The starting design was an 85-residue minibinder set against a DUF3077 domain-containing protein from Pseudomonas.

Target sequence: MSAQQNLPSLTTTGVASFGRCAAVSSCLFRVNPDIPATDALAQASVLMDCINRLTLIGGADADNGAPVWAAHYLGEQVKAIIDDVAVGLRGSRGEME

Starting binder sequence: SEALKAFFKQPASLFADALYEIHKKAGGKNPEKVEEAVKAFKENPTEENLEALKEVLEESLESEDILLIKQIVPIFEDWINAFNQ

In silico complex, binder last:
């Protein structure tokens, strides 16, 4: 794609990271670069569905925190994907200065 | 490396408990077999033991819950692999 970048042609930048690990003072994961943004956002949508199902399971039993914690970790990934796509959108408009 | 492995043990136990709770809420089959696979993964959180737990869950659940398992287990595997490097 050598033409004007828009959402259908945009790819992830690989800037966003997640999985903060205090032991090494860094994140364990990074968004892979060069993934079509539409595919990355479709994955974020799938992960949000998983999060919604996990929080429903956890909310039905106040003594059960594990599904809610699993949803939290998936949520870190969703946020990173969205942030990475947003960075790419700003960069493609030439406004990052 | 040892600090990274110690950090992972608590998240692995949370992953195991989340998978077990999915089975319990679904009223899934083979509860003793599922419990054994959960215990094995908690004691030794390897990719192999997570895959074994996934297989038992897939035998023991209905299609909607199997889809959830298939979607979240690869993410847990990524965390395990990151901690084992």
């Amino acid at each position: 794609m050598s033409a004007q970048q828009n959402l259908p042609s945009l790819t992830t930048t690989g800037v966003a990271s997640f999985g903060r690990c205090a032991a090494v003072s860094s994140c364990l994961f990074r968004v892979n670069p060069d993934i079509p943004a539409t595919d990355a956002l479709a994955q974020a949508s799938v992960l949000m569905d998983c999060i919604n199902r996990l929080t429903l399971i956890g909310g039905a039993d106040a003594d059960n925190g594990a599904p809610v914690w699993a949803a939290h970790y998936l949520g870190e990934q969703v946020k990173a994907i969205i942030d990475d796509v947003a960075v790419g959108l700003r960069g493609s408009r030439g406004e990052m200065e | 490396s040892e600090a990274l492995k110690a950090f992972f043990k608590q998240p692995a136990s949370l992953f195991a408990d989340a998978l077990y709770e999915i089975h319990k809420k679904a009223g899934g089959k083979n509860p003793e077999k599922v419990e054994e696979a959960v215990k094995a993964f908690k004691e030794n959180p390897t990719e192999e033991n997570l895959e074994a737990l996934k297989e038992v869950l897939e035998e023991s659940l209905e299609s909607e819950d199997i889809l959830l398992i298939k979607q979240i287990v690869p993410i847990f595997e990524d965390w395990i692999n990151a901690f084992n490097q």

The binder met the target with its first and fourth helices. From helix 1, L14, F15 and A18 lay against the target's A66, W69 and Y73, while I22 and K25 reached its L54 and I57. From helix 4, L68, Q71 and I72 gathered around the target's C50, and D65 formed a salt bridge with its R53. Further along, W79, A82 and F83 rested on a target loop bearing L28 and F29. All structures described here, and every gain or loss in binding, were computed rather than measured.

## Mutant 1: D65→S and A82→G

Together, D65→S and A82→G were predicted to weaken binding relative to the starting design. The mutant could not be placed reliably, so its new contacts were unknown. Serine gave up the charge that had paired with the target's R53, while glycine removed a methyl group from against the target's F29 and may have loosened the helix. Either loss could have been responsible.

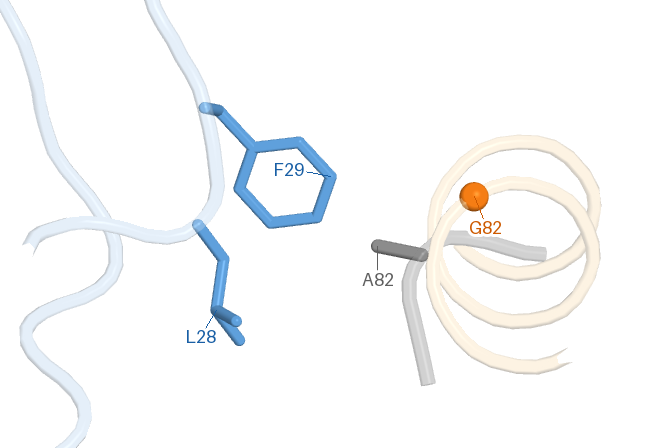
A82→G overlaid on the earlier pose near the target's L28 and F29, with the old side chain in gray, the new in orange and target residues in blue. Only one of the repeated predictions is pictured each time, with dashes for its possible hydrogen bonds; the description keeps to bonds found in a majority of the models.

## Mutant 2: W79→I

Predicted binding was reduced by W79→I. The tryptophan in helix 4 had spanned the target's G19, F29 and Y73, linking a loop to a helix. No dependable pose emerged with isoleucine, which suggested that a short, branched hydrocarbon could not replace a flat ring among these aromatic neighbours.

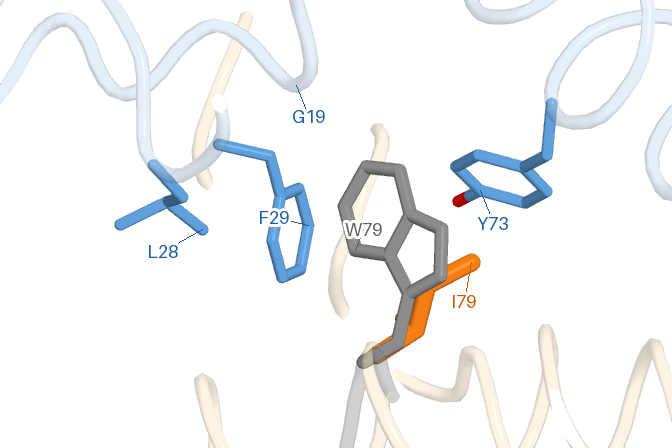
W79→I with the target's G19, L28, F29 and Y73.

## Mutant 3: I75→L and F83→E

The pair I75→L and F83→E lowered predicted binding. In helix 4, I75 had touched the target's L47 and L74, and F83 its L28. A charged glutamate would be a poor partner for leucine, but the mutant's position was uncertain, and the altered branching at 75 might also have mattered.

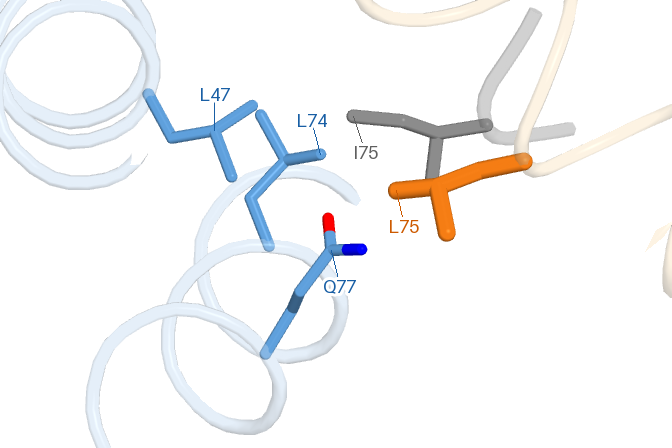
I75→L with the target's L47, L74 and Q77.

## Mutant 4: I22→Y and F76→Y

With I22→Y and F76→Y, binding was predicted to weaken. The original residues had made nonpolar contacts, I22 with the target's L54 and F76 with its A70. Both tyrosines brought a hydroxyl that is costly to bury, and the one at 22 added considerable bulk. Without a trustworthy pose, these remained possible causes only.

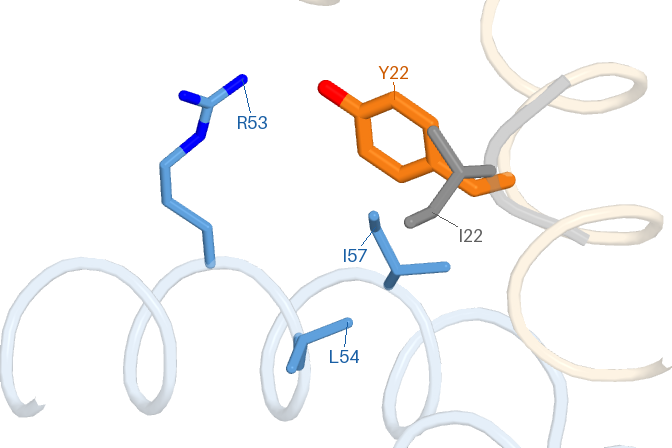
I22→Y overlaid on the earlier pose beside the target's R53, L54 and I57.

## Mutant 5: A82→L

On its own, A82→L reduced predicted binding. Alanine had sat against the target's F29 near the end of helix 4, and the leucine mutant had no well-defined placement. Leucine suits an aromatic partner chemically, so a shortage of room was the likelier difficulty.

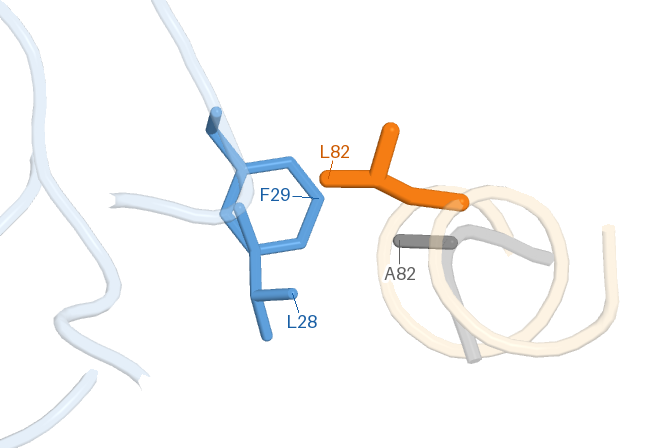
A82→L overlaid on the earlier pose next to the target's L28 and F29.

## Mutant 6: A18→F

A18→F was predicted to weaken binding. This helix 1 alanine had faced the target's A66, and two methyl side chains allow helices to approach closely. A phenyl ring may have held them apart, although the modelled complex was too uncertain to show this.

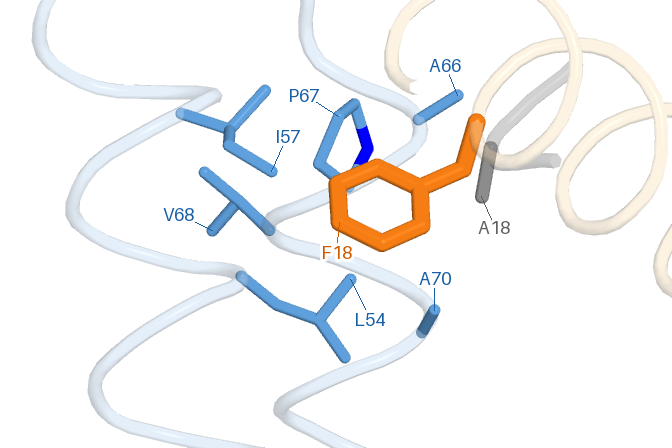
A18→F overlaid on the earlier pose among the target's L54, I57, A66, P67 and A70.

## Mutant 7: D65→Y and D78→V

Predicted binding fell with D65→Y and D78→V, and the starting design remained the running best. Tyrosine could not reproduce the salt bridge from D65 to the target's R53. D78 had only grazed the target's F29, but valine is less favourable in a helix than many residues. No reliable pose was obtained, and the two effects could not be separated.

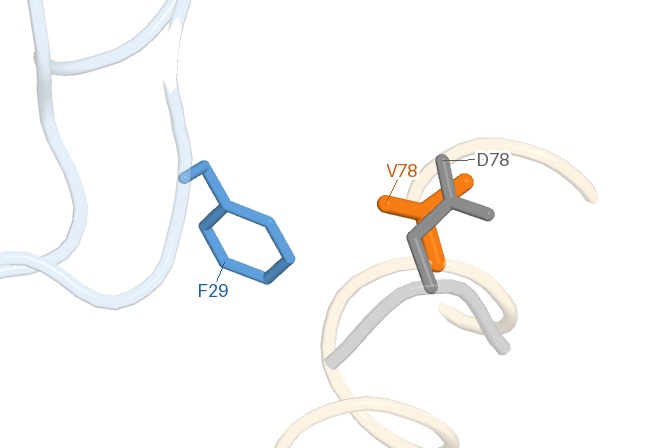
D78→V beside the target's F29.

## Mutant 8: L14→H and W79→Y

The combination of L14→H and W79→Y was predicted to strengthen binding, and it became the running best. L14 had lain against the target's A66 and W69. Histidine kept W69 and exchanged A66 for Y73, with which it also formed a hydrogen bond. At 79, tyrosine retained the target's F29 and Y73 and traded G19 for L28.

Elsewhere, the binder's L4 gained the target's V24, P11 gained Y73, and F15 took up the contact with A70 that the binder's F76 lost. A polar ring at 14 and a slimmer ring at 79 may have let the binder settle more closely around the target's Y73, though neither substitution could be credited alone.

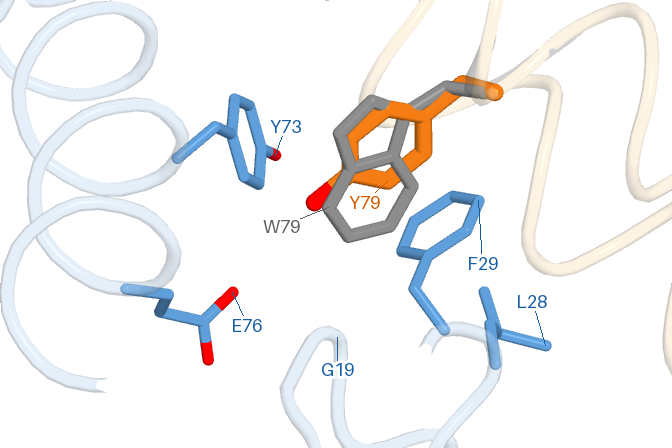
W79→Y with the target's G19, L28, F29, Y73 and E76.

## Mutant 9: L4→V and Y79→K

Against the new running best, L4→V with Y79→K reduced predicted binding. The mutant found no convincing placement. Valine shortened the side chain that had reached the target's V24, and lysine put a flexible, charged chain where a ring had met the target's L28, F29 and Y73. The result was consistent with an aromatic preference at 79, without isolating it.

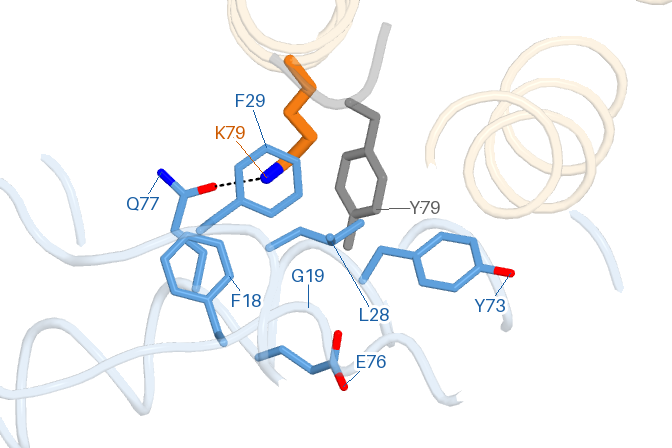
Y79→K among the target's L28, F29, Y73, E76 and Q77.

## Mutant 10: F15→L and A18→Q

F15→L and A18→Q were predicted to weaken binding greatly. F15 had covered the target's A70, Y73 and L74, and A18 its A66, all along one helix. A shorter reach at 15 and a longer, polar residue at 18 could have spoiled two neighbouring fits at once, but the pose was too doubtful to confirm this.

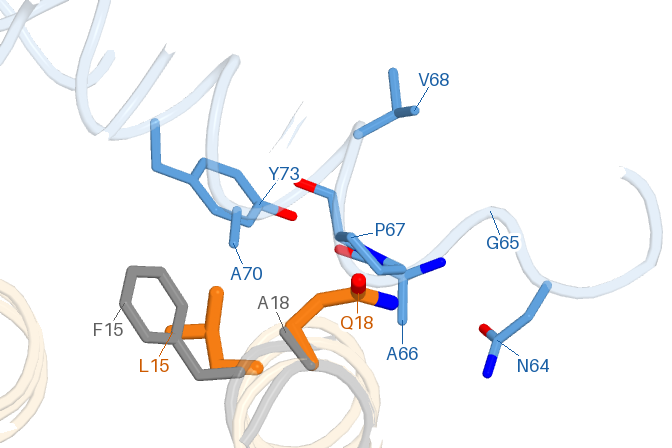
A18→Q and F15→L overlaid on the earlier pose near the target's A66, P67, A70 and Y73.

## Mutant 11: H14→Q and Y79→S

A large drop in predicted binding followed H14→Q and Y79→S. Both original rings had touched the target's Y73, with H14 also meeting W69 and Y79 also meeting L28 and F29. Glutamine can form hydrogen bonds but has no ring, and serine is too small to cover that surface. Losing both rings plausibly explained why no stable placement was found.

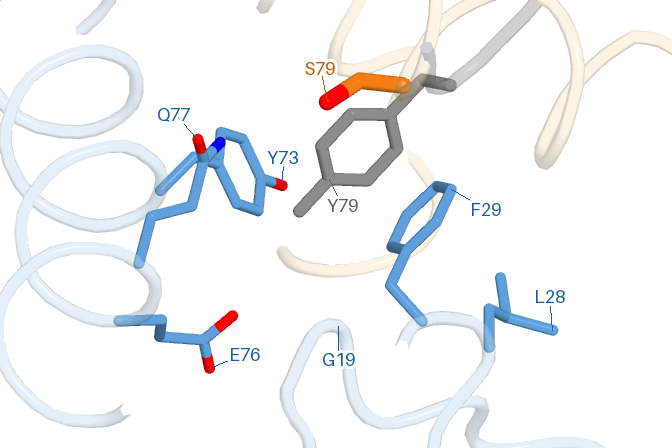
Y79→S with the target's G19, L28, F29 and Y73.

## Mutant 12: H14→E and D17→E

Predicted binding was reduced when H14→E was combined with D17→E. E14 touched the target's A66 and W69 but lost both the packing and the hydrogen bond with Y73. The longer E17 made fuller contact with A66, which D17 had only brushed, while the binder's A18 lost it. The new contacts with this small residue apparently did not compensate for those given up.

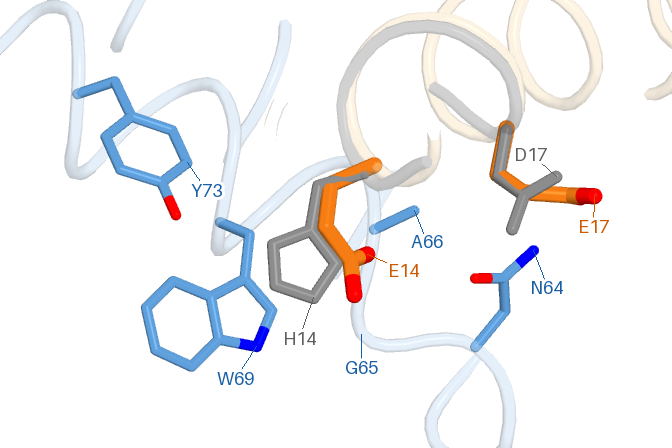
H14→E and D17→E with the target's A66, W69 and Y73.

## Mutant 13: I72→L and I75→R

I72→L together with I75→R was predicted to weaken binding. L72 kept the target's C50 and added L54, whereas R75 kept L47 and lost L74. The binder's A18 and F83 also came away from the target's A66 and L28. A long, charged side chain in a leucine-lined site may have unsettled the interface, although a contribution from L72 could not be excluded.

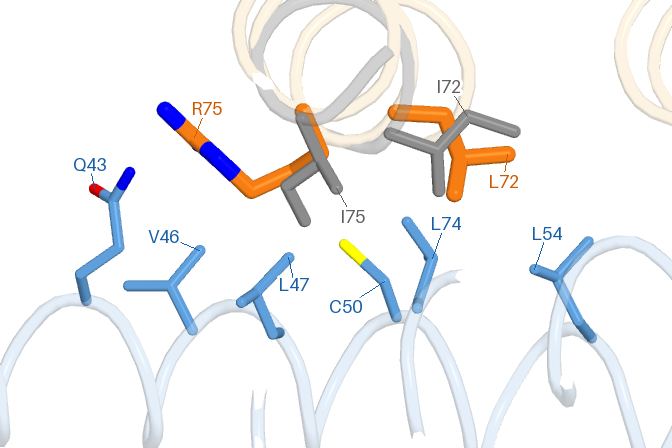
I75→R and I72→L, with the old binder overlaid on the new pose, near the target's L47, C50, L54 and L74.

## Mutant 14: P11→I and Y20→L

Predicted binding improved with P11→I and Y20→L, and both were carried forward. I11 lay against the target's Y73 as proline had, and position 20 made no lasting target contact before or after. The binder's E21 shifted its packing from the target's N64 to I57. These small differences did not clearly explain the gain, which might have come from a better nonpolar fit at 11 or an adjustment within helix 1.

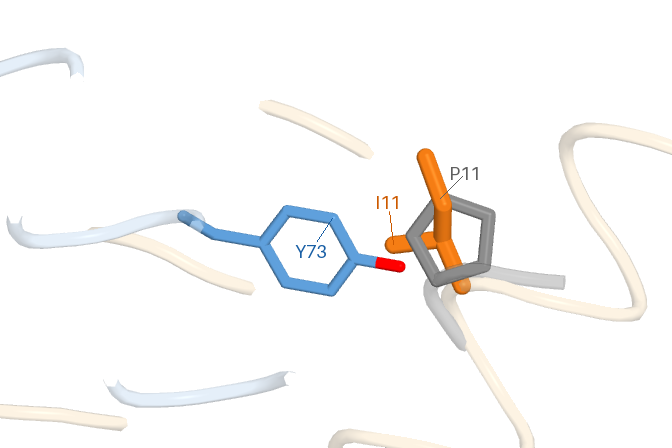
P11→I beside the target's Y73.

## Mutant 15: I75→V

The single substitution I75→V was predicted to strengthen binding and gave the next running best. Isoleucine had touched the target's L47 and L74, whereas valine touched only L74. The contacts therefore offered no direct explanation. Removing one carbon while keeping the branched, nonpolar shape may have eased a tight fit.

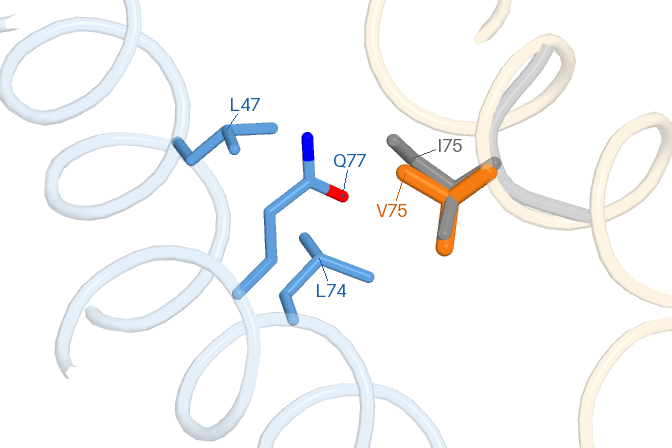
I75→V with the target's L47, L74 and Q77.

## Mutant 16: F15→L

Introduced alone, F15→L reduced predicted binding. Phenylalanine had bridged the target's A70, Y73 and L74, but leucine held no consistent contact. The binder's F8, I72 and V75 gained the target's L28, L74 and L47 respectively, while I22 lost L54 and Y79 lost L28. This rearrangement evidently did not replace the ring. It also suggested that F15→L accounted for part of the larger predicted loss in mutant 10.

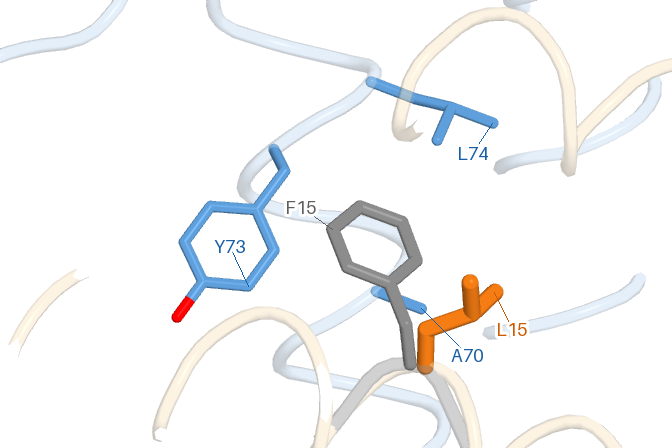
F15→L with the target's A70, Y73 and L74.

## The final design and the target's preferences

The best design overall was mutant 15, which carried P11→I, L14→H, Y20→L, I75→V and W79→Y. Its predicted binding was greatly improved over the start, and its interface was modelled with confidence.

Final binder sequence: SEALKAFFKQIASHFADALLEIHKKAGGKNPEKVEEAVKAFKENPTEENLEALKEVLEESLESEDILLIKQIVPVFEDYINAFNQ

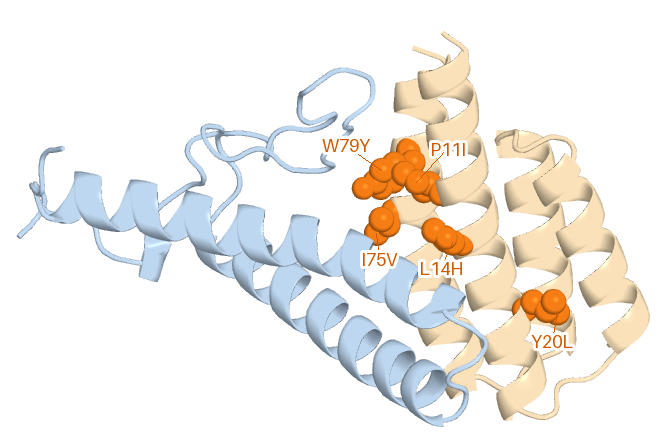
The final complex, with the target in pale blue, the binder in pale orange and the side chains that differ from the start as orange spheres.

The predictions favoured a binder that surrounded the target's Y73 and covered the nonpolar surface beside it. On helix 1, this meant phenylalanine at 15, accompanied by isoleucine at 11 and a hydrogen-bonding histidine at 14, although the latter two were only changed in pairs. On helix 4, it meant an aromatic residue at 79 against the target's L28 and F29, and a compact valine at 75 against its L74. The binder's I22, L68, Q71 and I72 covered the target's C50 and L54 region. An acidic partner for the target's R53 was present in both the first and final designs, supplied by D65 and E64 respectively.

The predictions disfavoured enlarging the binder's alanines at 18 and 82, which faced the target's A66 and F29, and replacing the rings at 15 or 79 with aliphatic side chains. On the weaker evidence of paired substitutions, they also disfavoured removing the acid at 65 or placing charges at 14, 75, 79 or 83.